Researcher: The target is from the Bifidobacterium longum subsp. longum beta-L-arabinobiosidase HypBA2: TNVDSASKSTTNVAKDADVTGTTYAEKDTNYPAKNAVDGKTVMESFWGTKGSENKTDTLNIKFKDGKQKIDDIRLYFYQSSSSQTISGYAEPANYKLEYQKDDGTWAPIADQVRTPNYAGANYNRIQFTPVETTTIRVTFTPQAGMAVGVKEIEAYNT

The starting antibody Fv is: VH: QVQLVQSGAEVKKPGASVKVSCKAFGYTFTGHYLHWVRQAPGQGLEWVGWINPNSGDTNYAQKFQGRVTMTRDTSISTAYMELSRLRSDDTAVYYCARVRWGYEAFDIWGQGTMVTVSS VL: DIQMTQSPSSVSASVGDRVTIACRASQSISSYLNWYQQRPGKAPQLLIYAASSLQSGVPSRFSGSGSGTDFTLTINSLQPEDFATYYCQQSYYTPWTFGGGTKLEIK

Computed backbone of the complex, before any changes:
């Protein structure tokens, strides 16, 4: 997974990650958390929080290959439309990105540049000062009356 | 130079409204949430709410719901907080403050606007 | 709503002393705990964000620690300019909430 300092990896280190510890989605939803890391951005392959009574829900991503250096996260949201059979989903009102430190505690990922600045309906790119970690998590606050669907989360060292 | 510059002090009667402005300099106004925090004389800090300057969406502390309105004018990089049906216990310094992604903290504060409500 | 309990409410100390201020959240806030200094007549200023990260320009005698529910601000070798009120604040859940403040007085 390592490359020389002049060459950045194009490998998505979140693909097939261990999603154990994800709230709500693992036992309480028809759209389980593993759908967010399966490498597919198709409509029916998403982690969905519809039915959750939690104020927020957290997607937990433990990289399969252990500790990784990352500086680039990509989030793909599912958004319902009036013509779709799967209703009640919109991009979150807010999302928080954290990484796990070596001592097991969590810290916010600092110095984020978000494109777009607020959650976009589909594609979101978040660039930041590199961190080295085994695990990231993303905590979502839904829009009022809506649920959050995550088609995919990707992580890169670019 | 990154800064937030607020409108001047206000003296109001009970029952009136006040509108405080907060003009942003040196950063992309629509890229960060702007929050309002107040402090009564000799007291601690109290969160009033936030505005997303990009969308205009707001979130208010329950205590202020129905009396506060937060707006912005993106063409002049200015946010506003209007508080209506003023009471004497609304006397406070009102601050605007910026939050950056990844910090989740008030990294830049306006200088504050004193609002005095007295008969 | 997350209640933030800050102690002590005031402390009197001498220049050169080590001062510790505690902040407790009513439920876990991860590391989303910030510390502010407010000098008389001035707006608050950010000292520490994310529980332990020092804001640019803040002297290294300030440090923060903790995660979850229990947090501490430490000032080593207290200086005369540290006479101020200190607030903790959580940013994990809206509404964002502050501790009651700790007024630090220099003997």
């Amino acid at each position: 997974t390592n490359v020389d300092s002049a060459s950045k990896s194009t490998t998505n280190v979140a693909k097939d990650a261990d999603v154990t510890g994800t709230t709500y989605a693992e036992k309480d939803t028809n759209y389980p958390a593993k759908n967010a890391v399966d490498g597919k951005t198709v409509m029916e392959s998403f982690w969905g929080t519809k039915g959750s009574e939690n104020k927020t829900d957290t997607l937990n991503i433990k990289f399969k290959d252990g500790k990784q250096k990352i500086d680039d996260i990509r989030l793909y949201f599912y958004q319902s439309s009036s013509s779709q059979t799967i209703s009640g989903y919109a991009e979150p009102a807010n999302y928080k990105l954290e990484y796990q430190k070596d001592d097991g505690t969590w810290a916010p990922i600092a110095d984020q540049v978000r494109t777009p600045n607020y959650a976009g309906a589909n594609y979101n790119r978040i660039q930041f000062t590199p961190v080295e970690t085994t695990t990231i998590r993303v905590t979502f606050t839904p829009q009022a009356g809506m649920a959050v669907g995550v088609k995919e989360i990707e992580a890169y060292n670019t | 130079q990154v800064q937030l510059v607020q409108s001047g002090a206000e003296v109001k009667k009970p029952g009136a409204s006040v509108k405080v402005s907060c003009k942003a300099f040196g950063y992309t106004f629509t890229g960060h949430y702007l929050h309002w925090v107040r402090q009564a004389p000799g007291q601690g800090l109290e969160w009033v709410g936030w505005i997303n300057p990009n969308s205009g969406d707001t979130n208010y502390a329950q205590k202020f719901q129905g009396r506060v309105t937060m707006t912005r004018d993106t063409s002049i990089s200015t946010a506003y907080m209007e508080l209506s049906r003023l009471r004497s216990d609304d006397t406070a310094v009102y601050y605007c403050a910026r939050v950056r992604w990844g910090y989740e903290a008030f990294d830049i504060w306006g200088q504050g606007t004193m609002v005095t409500v007295s008969s | 709503d997350i209640q933030m309990t800050q102690s002590p409410s005031s402390v009197s100390a001498s220049v050169g002393d080590r001062v510790t201020i505690a902040c407790r959240a009513s439920q876990s806030i991860s590391s989303y705990l910030n510390w502010y200094q407010q000098r008389p007549g001035k707006a608050p200023q950010l000292l520490i964000y994310a529980a332990s990260s020092l804001q640019s320009g803040v002297p290294s005698r300030f440090s923060g620690s903790g995660s979850g529910t229990d947090f501490t601000l430490t000032i080593n070798s207290l200086q005369p300019e540290d006479f101020a009120t200190y607030y903790c604040q959580q940013s994990y859940y809206t509404p964002w909430t502050f501790g009651g403040g700790t007024k630090l007085e220099i003997k």

Where do they meet?

Modeller: On target strands carrying A93, K96, E98 and P108, and loops carrying K55, D111, N117 and Y118. Target residues have no prefix, while H: and L: mark the antibody's heavy and light chains, each numbered sequentially. All structures and binding changes here are computed, with no measurement to confirm them. Each trial edits the best design so far, the template.

Researcher: Would H:V99D/H:E104D be a step backward?

Modeller: Yes, predicted binding worsens greatly. Neither CDR-H3 residue has a steady target contact beforehand, and the variant has no reliable pose, so contacts cannot explain the loss.

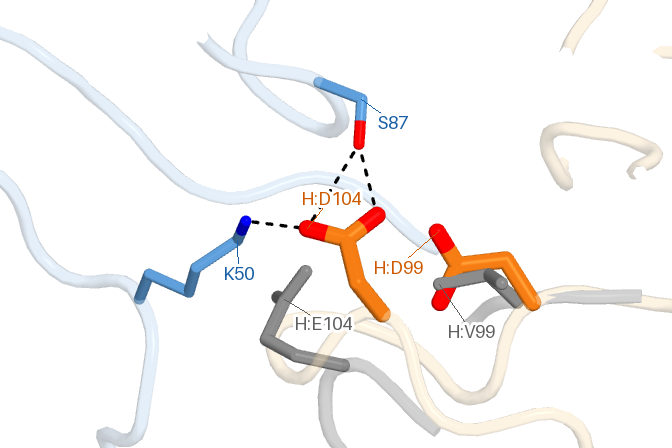
H:V99D/H:E104D near target K50 and S87, with the old binder overlaid on the new pose, old side chains gray, new ones orange and target residues blue. These views use one predicted model apiece and draw its polar contacts as dashes; the discussion ignores those that don't recur across predictions.

Researcher: Does H:E104D/H:A105S show enhanced affinity over the template?

Modeller: No, predicted affinity is sharply diminished. Serine adds a hydroxyl where H:A105 has no stable contact, and aspartate shortens the neighbouring acid. The resulting pose is too uncertain to interpret.

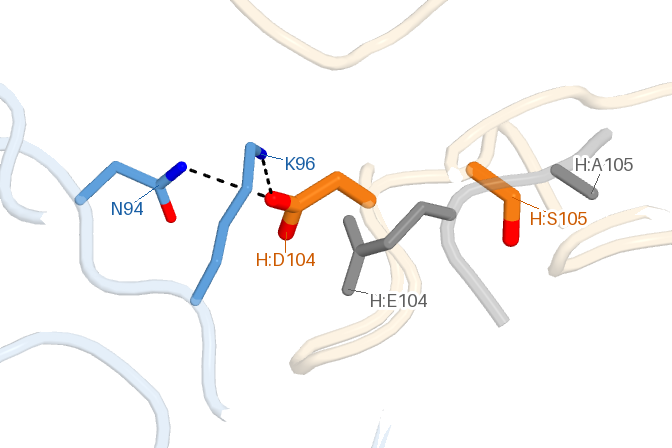
H:E104D/H:A105S with target N94 and K96.

Researcher: Say whether H:V99L/H:E104D raises binding.

Modeller: It doesn't; modelled binding falls steeply. Leucine keeps H:99 hydrophobic, yet again no dependable pose emerges.

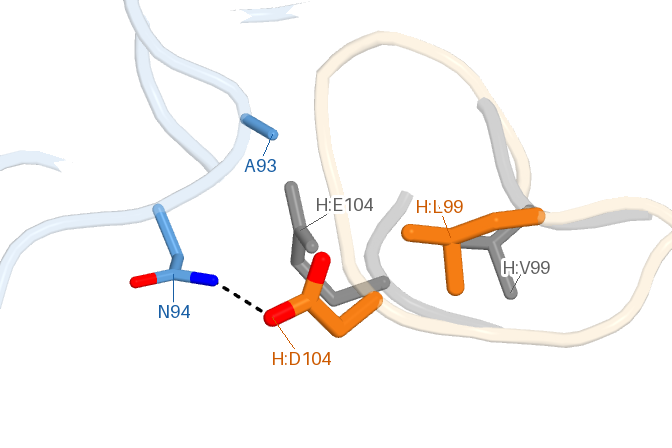
H:V99L/H:E104D near target A93 and N94, with the old binder overlaid on the new pose.

Researcher: What is the expected affinity change for H:E104D/H:A105Y?

Modeller: A large decrease, with no trustworthy placement for the bulky tyrosine or the aspartate. These variants all share H:E104D, but none tests it alone. The starting design remains the template.

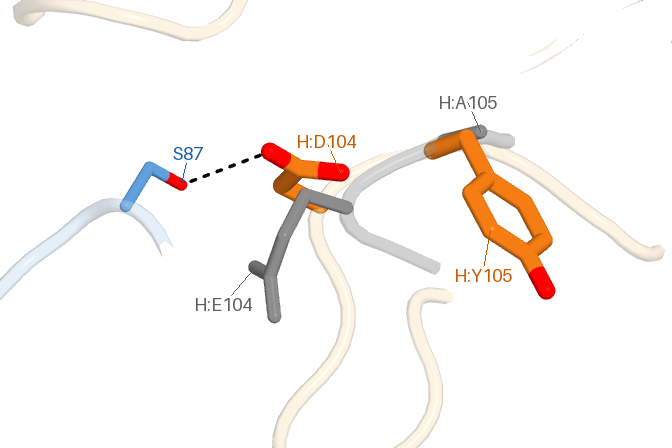
H:E104D/H:A105Y near target S87, with the old binder overlaid on the new pose.

Researcher: In the model, does H:Y33A/L:S53R/L:Y92W tighten or loosen the complex?

Modeller: It tightens it, and this becomes the template. In CDR-L3, L:Y92 rests against K96; the larger tryptophan keeps that contact, reaches T139 and hydrogen-bonds to K96 through its backbone. In CDR-H1, H:33 trades a hydrogen bond to the A93 backbone for one from its own backbone to Y118. L:R53 grazes A110 and D111, and H:Y103 gains packing on A110. The broader ring plausibly helps, though no edit is isolated.

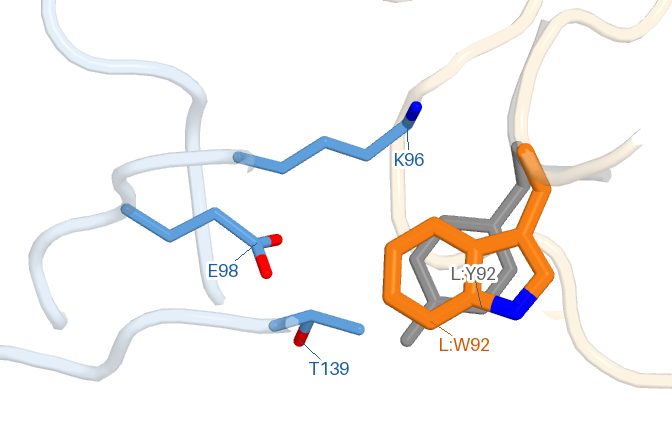
L:Y92W with target K96, E98 and T139.

Researcher: Would H:N59Y/H:E104D/L:Q27E/L:T94Y set the binder back?

Modeller: No, it is a predicted step forward, and all four edits are kept. Where H:E104 only brushes N94 and K96, the shorter aspartate forms a salt bridge with K96. The other positions lack steady contacts in the template; now H:Y59 lies against A93, L:Y94 against N94 and T141, and L:E27 just reaches K55. H:E104D is therefore acceptable in this setting, which suggests that its effect depends on the surrounding residues.

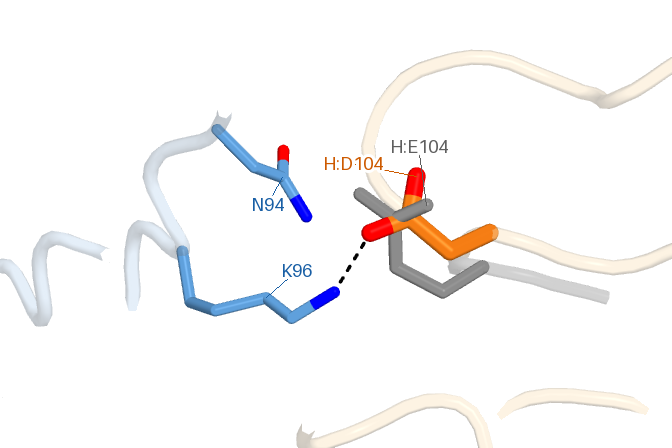
H:E104D with target N94 and K96.

Researcher: Does H:A33G/H:D57N/H:Y59N enhance affinity?

Modeller: No, predicted affinity is comparable, so the template stays. Glycine loses alanine's packing and backbone hydrogen bond with Y118. In CDR-H2, H:N59 lets go of A93, and H:57 has no steady contact either way. The lost contacts appear dispensable.

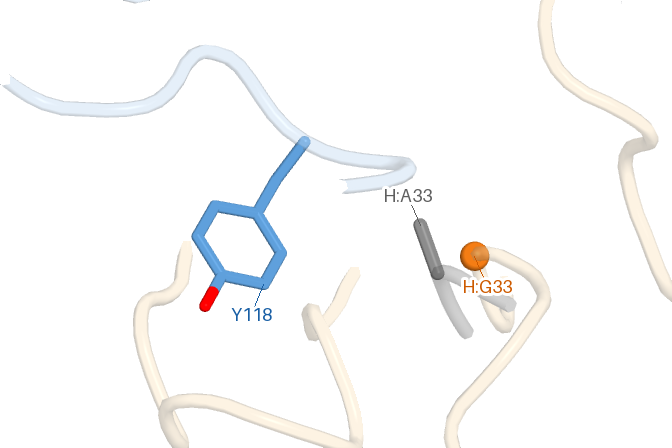
H:A33G with target Y118.

Researcher: Say whether H:H32Y/H:Y59I/L:S31V raises binding.

Modeller: It doesn't; it lowers predicted binding. In CDR-L1, valine still meets P108 but has no hydroxyl, and serine's hydrogen bond to the W106 backbone disappears. H:32 loses its backbone bond to Y118 and only skims N117, while H:I59 retains A93. Elsewhere, H:H35 and H:W101 gain contacts, H:N52 and L:Y94 lose some, and H:D57 approaches the like-charged E91. Lost hydrogen bonds or that repulsion could be responsible.

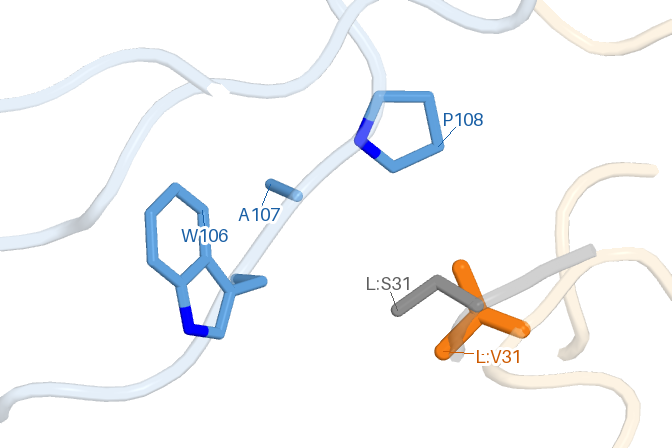
L:S31V with target W106, A107 and P108.

Researcher: What affinity change is expected for H:D57N/H:Y59N?

Modeller: None to speak of, and the template stands. The ring's contact with A93 goes, and H:N57 lightly touches Q143. The result matches the version that includes H:A33G, suggesting that alanine's methyl group matters little.

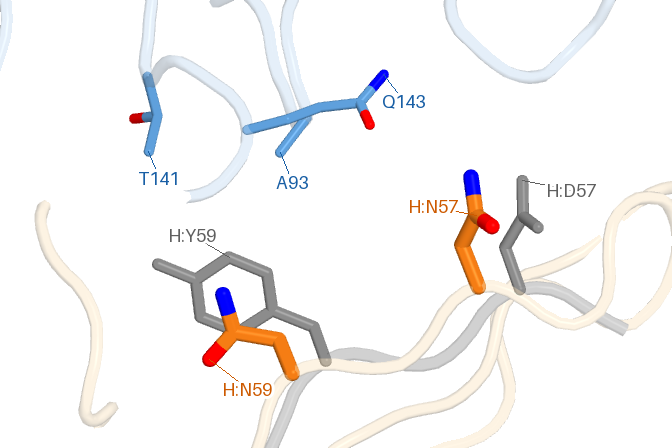
H:D57N/H:Y59N with target A93, T141 and Q143.

Researcher: Does H:D57N/H:Y59I/H:R100Y/L:Y93T/L:W96Y tighten or loosen the modelled complex?

Modeller: It tightens it, giving a new template. H:N57 now hydrogen-bonds to Q143, a pairing that suits two amides, and L:Y96 makes slight new contact with N94 and K96. Other contacts recede: H:Y100 gives up arginine's salt bridge with D111, H:I59 only grazes A93, and L:T93 keeps just a trace of tyrosine's packing on K55 and T56, losing T141.

Unedited residues gain hydrogen bonds: H:Y103 to the I109 backbone, L:Y32 to the L97 backbone, and L:Y94 to N94. Meanwhile H:Y103 leaves A110, and L:S31 loses its W106 bond. The benefit may come from the whole interface resettling, and no single edit can take the credit.

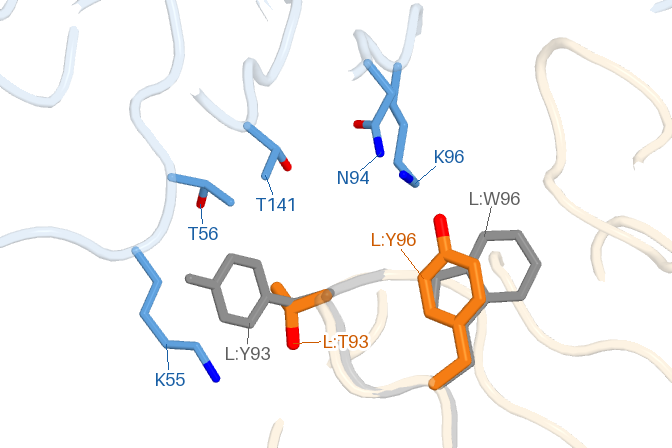
L:Y93T/L:W96Y with target K55, T56, N94, K96 and T141.

Researcher: Would H:G31S/H:W101H be a step backward?

Modeller: Yes, computed binding worsens. H:31 keeps its backbone bond to N117, histidine sits against N117 and Y118 as tryptophan does, and Y118 even gains partners. The contacts don't explain the decline. Perhaps the smaller ring covers this loop less well, or glycine's flexibility matters.

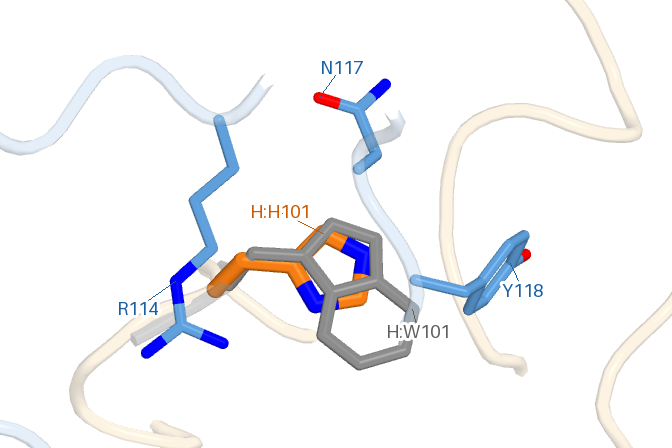
H:W101H with target R114, N117 and Y118.

Researcher: Does H:N57T improve on the template's affinity?

Modeller: No, the prediction is comparable, and the edit is not kept. Threonine packs against Q143 instead of hydrogen-bonding to it. H:D104 and L:Y96 gain bonds to N94, while L:Y32 loses its bond to L97, so the changes may offset one another.

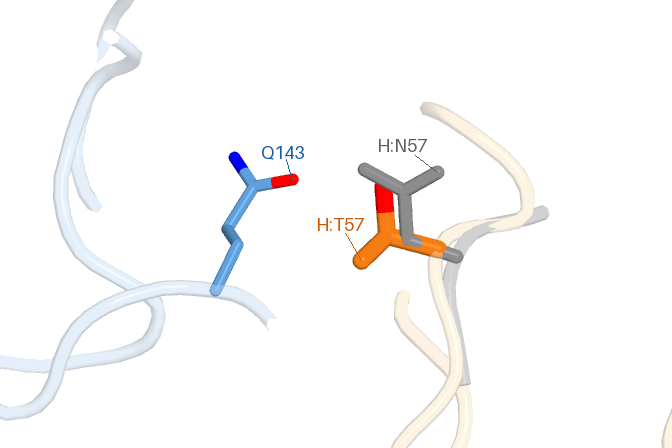
H:N57T with target Q143.

Researcher: Say whether H:A33W strengthens binding.

Modeller: It doesn't; modelled binding drops. Alanine has no steady contact in this template. Tryptophan reaches N94 and Y118, and other residues gain contacts with A93 and N94, but H:W101 loses Y118 and H:N57 loses its Q143 bond. As this is a lone edit, bulk at H:33 probably displaces useful neighbours, consistent with the earlier gain when tyrosine is removed alongside other edits.

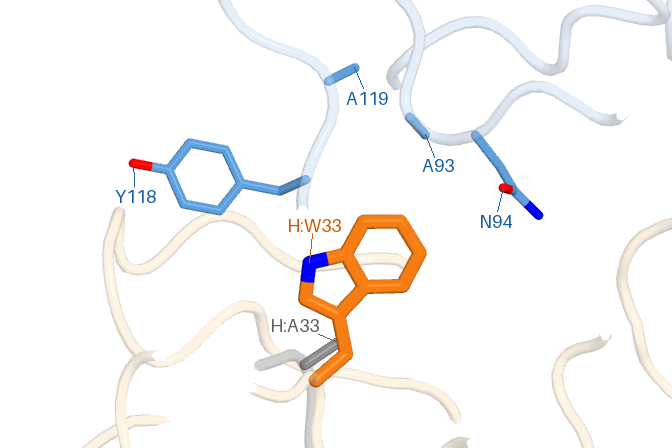
H:A33W with target A93, N94, Y118 and A119.

Researcher: What is the expected affinity change for H:A33S/H:I59N/H:W101Y?

Modeller: Essentially none, so the template holds. H:33 stays disengaged, and H:59 still brushes A93. H:Y101 loses Y118 but lies against N117 and hydrogen-bonds to its backbone. New bonds to N117 from H:T30, H:N52 and H:N54 may compensate for contacts lost at Y118, Q143 and I109.

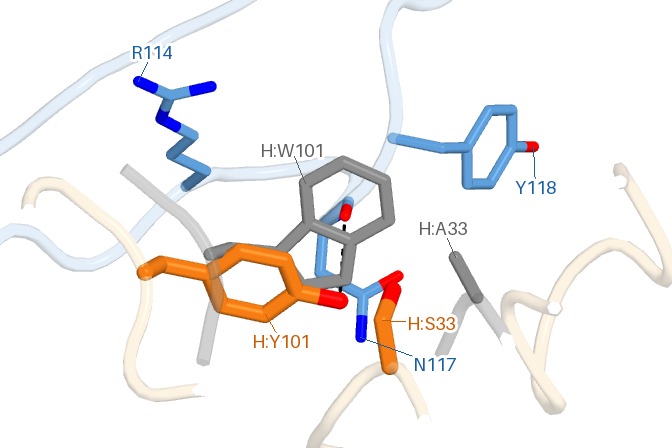
H:A33S/H:W101Y with target R114, N117 and Y118.

Researcher: In the model, does H:I59N/L:A50Y tighten or loosen the complex?

Modeller: It loosens it greatly. In CDR-L2, tyrosine keeps alanine's contact with P108 and bonds to the I109 backbone, while H:Y103 loses its own bond there. The L:Y32 bond to L97 and the L:Y94 bond to N94 also go, although H:D104 and L:Y96 pick up N94. H:N59 shifts from A93 to faint contact with P142 and A144. Since asparagine at H:59 is tolerated in other trials, crowding by L:Y50 is the likelier cause.

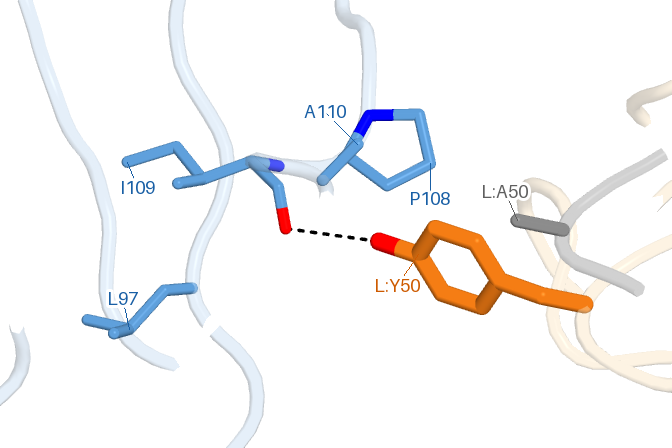
L:A50Y with target L97, P108, I109 and A110.

Researcher: Which design is best overall?

Modeller: The template established by H:D57N/H:Y59I/H:R100Y/L:Y93T/L:W96Y, which also carries H:Y33A/H:E104D/L:Q27E/L:S53R/L:Y92W/L:T94Y. It has a confidently modelled interface and is predicted to bind far better than the start.

Its sequence is: VH: QVQLVQSGAEVKKPGASVKVSCKAFGYTFTGHALHWVRQAPGQGLEWVGWINPNSGNTIYAQKFQGRVTMTRDTSISTAYMELSRLRSDDTAVYYCARVYWGYDAFDIWGQGTMVTVSS VL: DIQMTQSPSSVSASVGDRVTIACRASESISSYLNWYQQRPGKAPQLLIYAASRLQSGVPSRFSGSGSGTDFTLTINSLQPEDFATYYCQQSWTYPYTFGGGTKLEIK

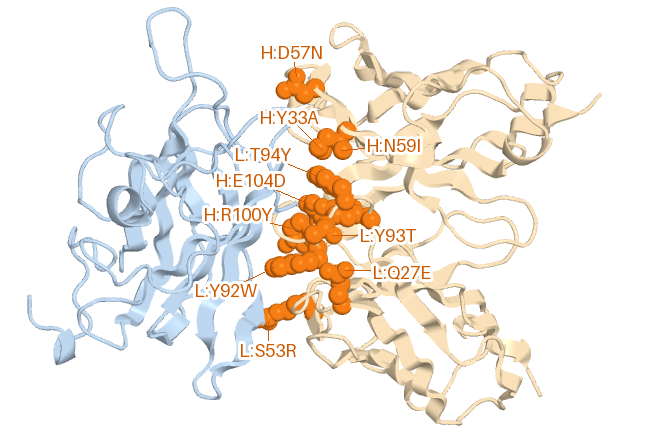
The final complex, with the target pale blue, the binder pale orange and side chains that differ from the start as orange spheres.

Researcher: What does this target want from a binder?

Modeller: The predictions favor aromatic rings across its strands: L:Y32 and L:W92 around K96 and E98, L:Y94 at N94 and T141, and H:Y103 on P108, bonding to the nearby target backbone. The short acid H:D104 complements K96. At the N117 and Y118 loop they favor a large aromatic at H:101, with tyrosine tolerated in place of tryptophan in one combination. H:57 and H:59 are more permissive.

They also favor small side chains at H:33 and probably L:50, where large rings add contacts but seem to cost their neighbours more. The combinations containing L:S31V or H:W101H are disfavored, as is pairing H:E104D with the edits tried at H:99 or H:105 in the starting design.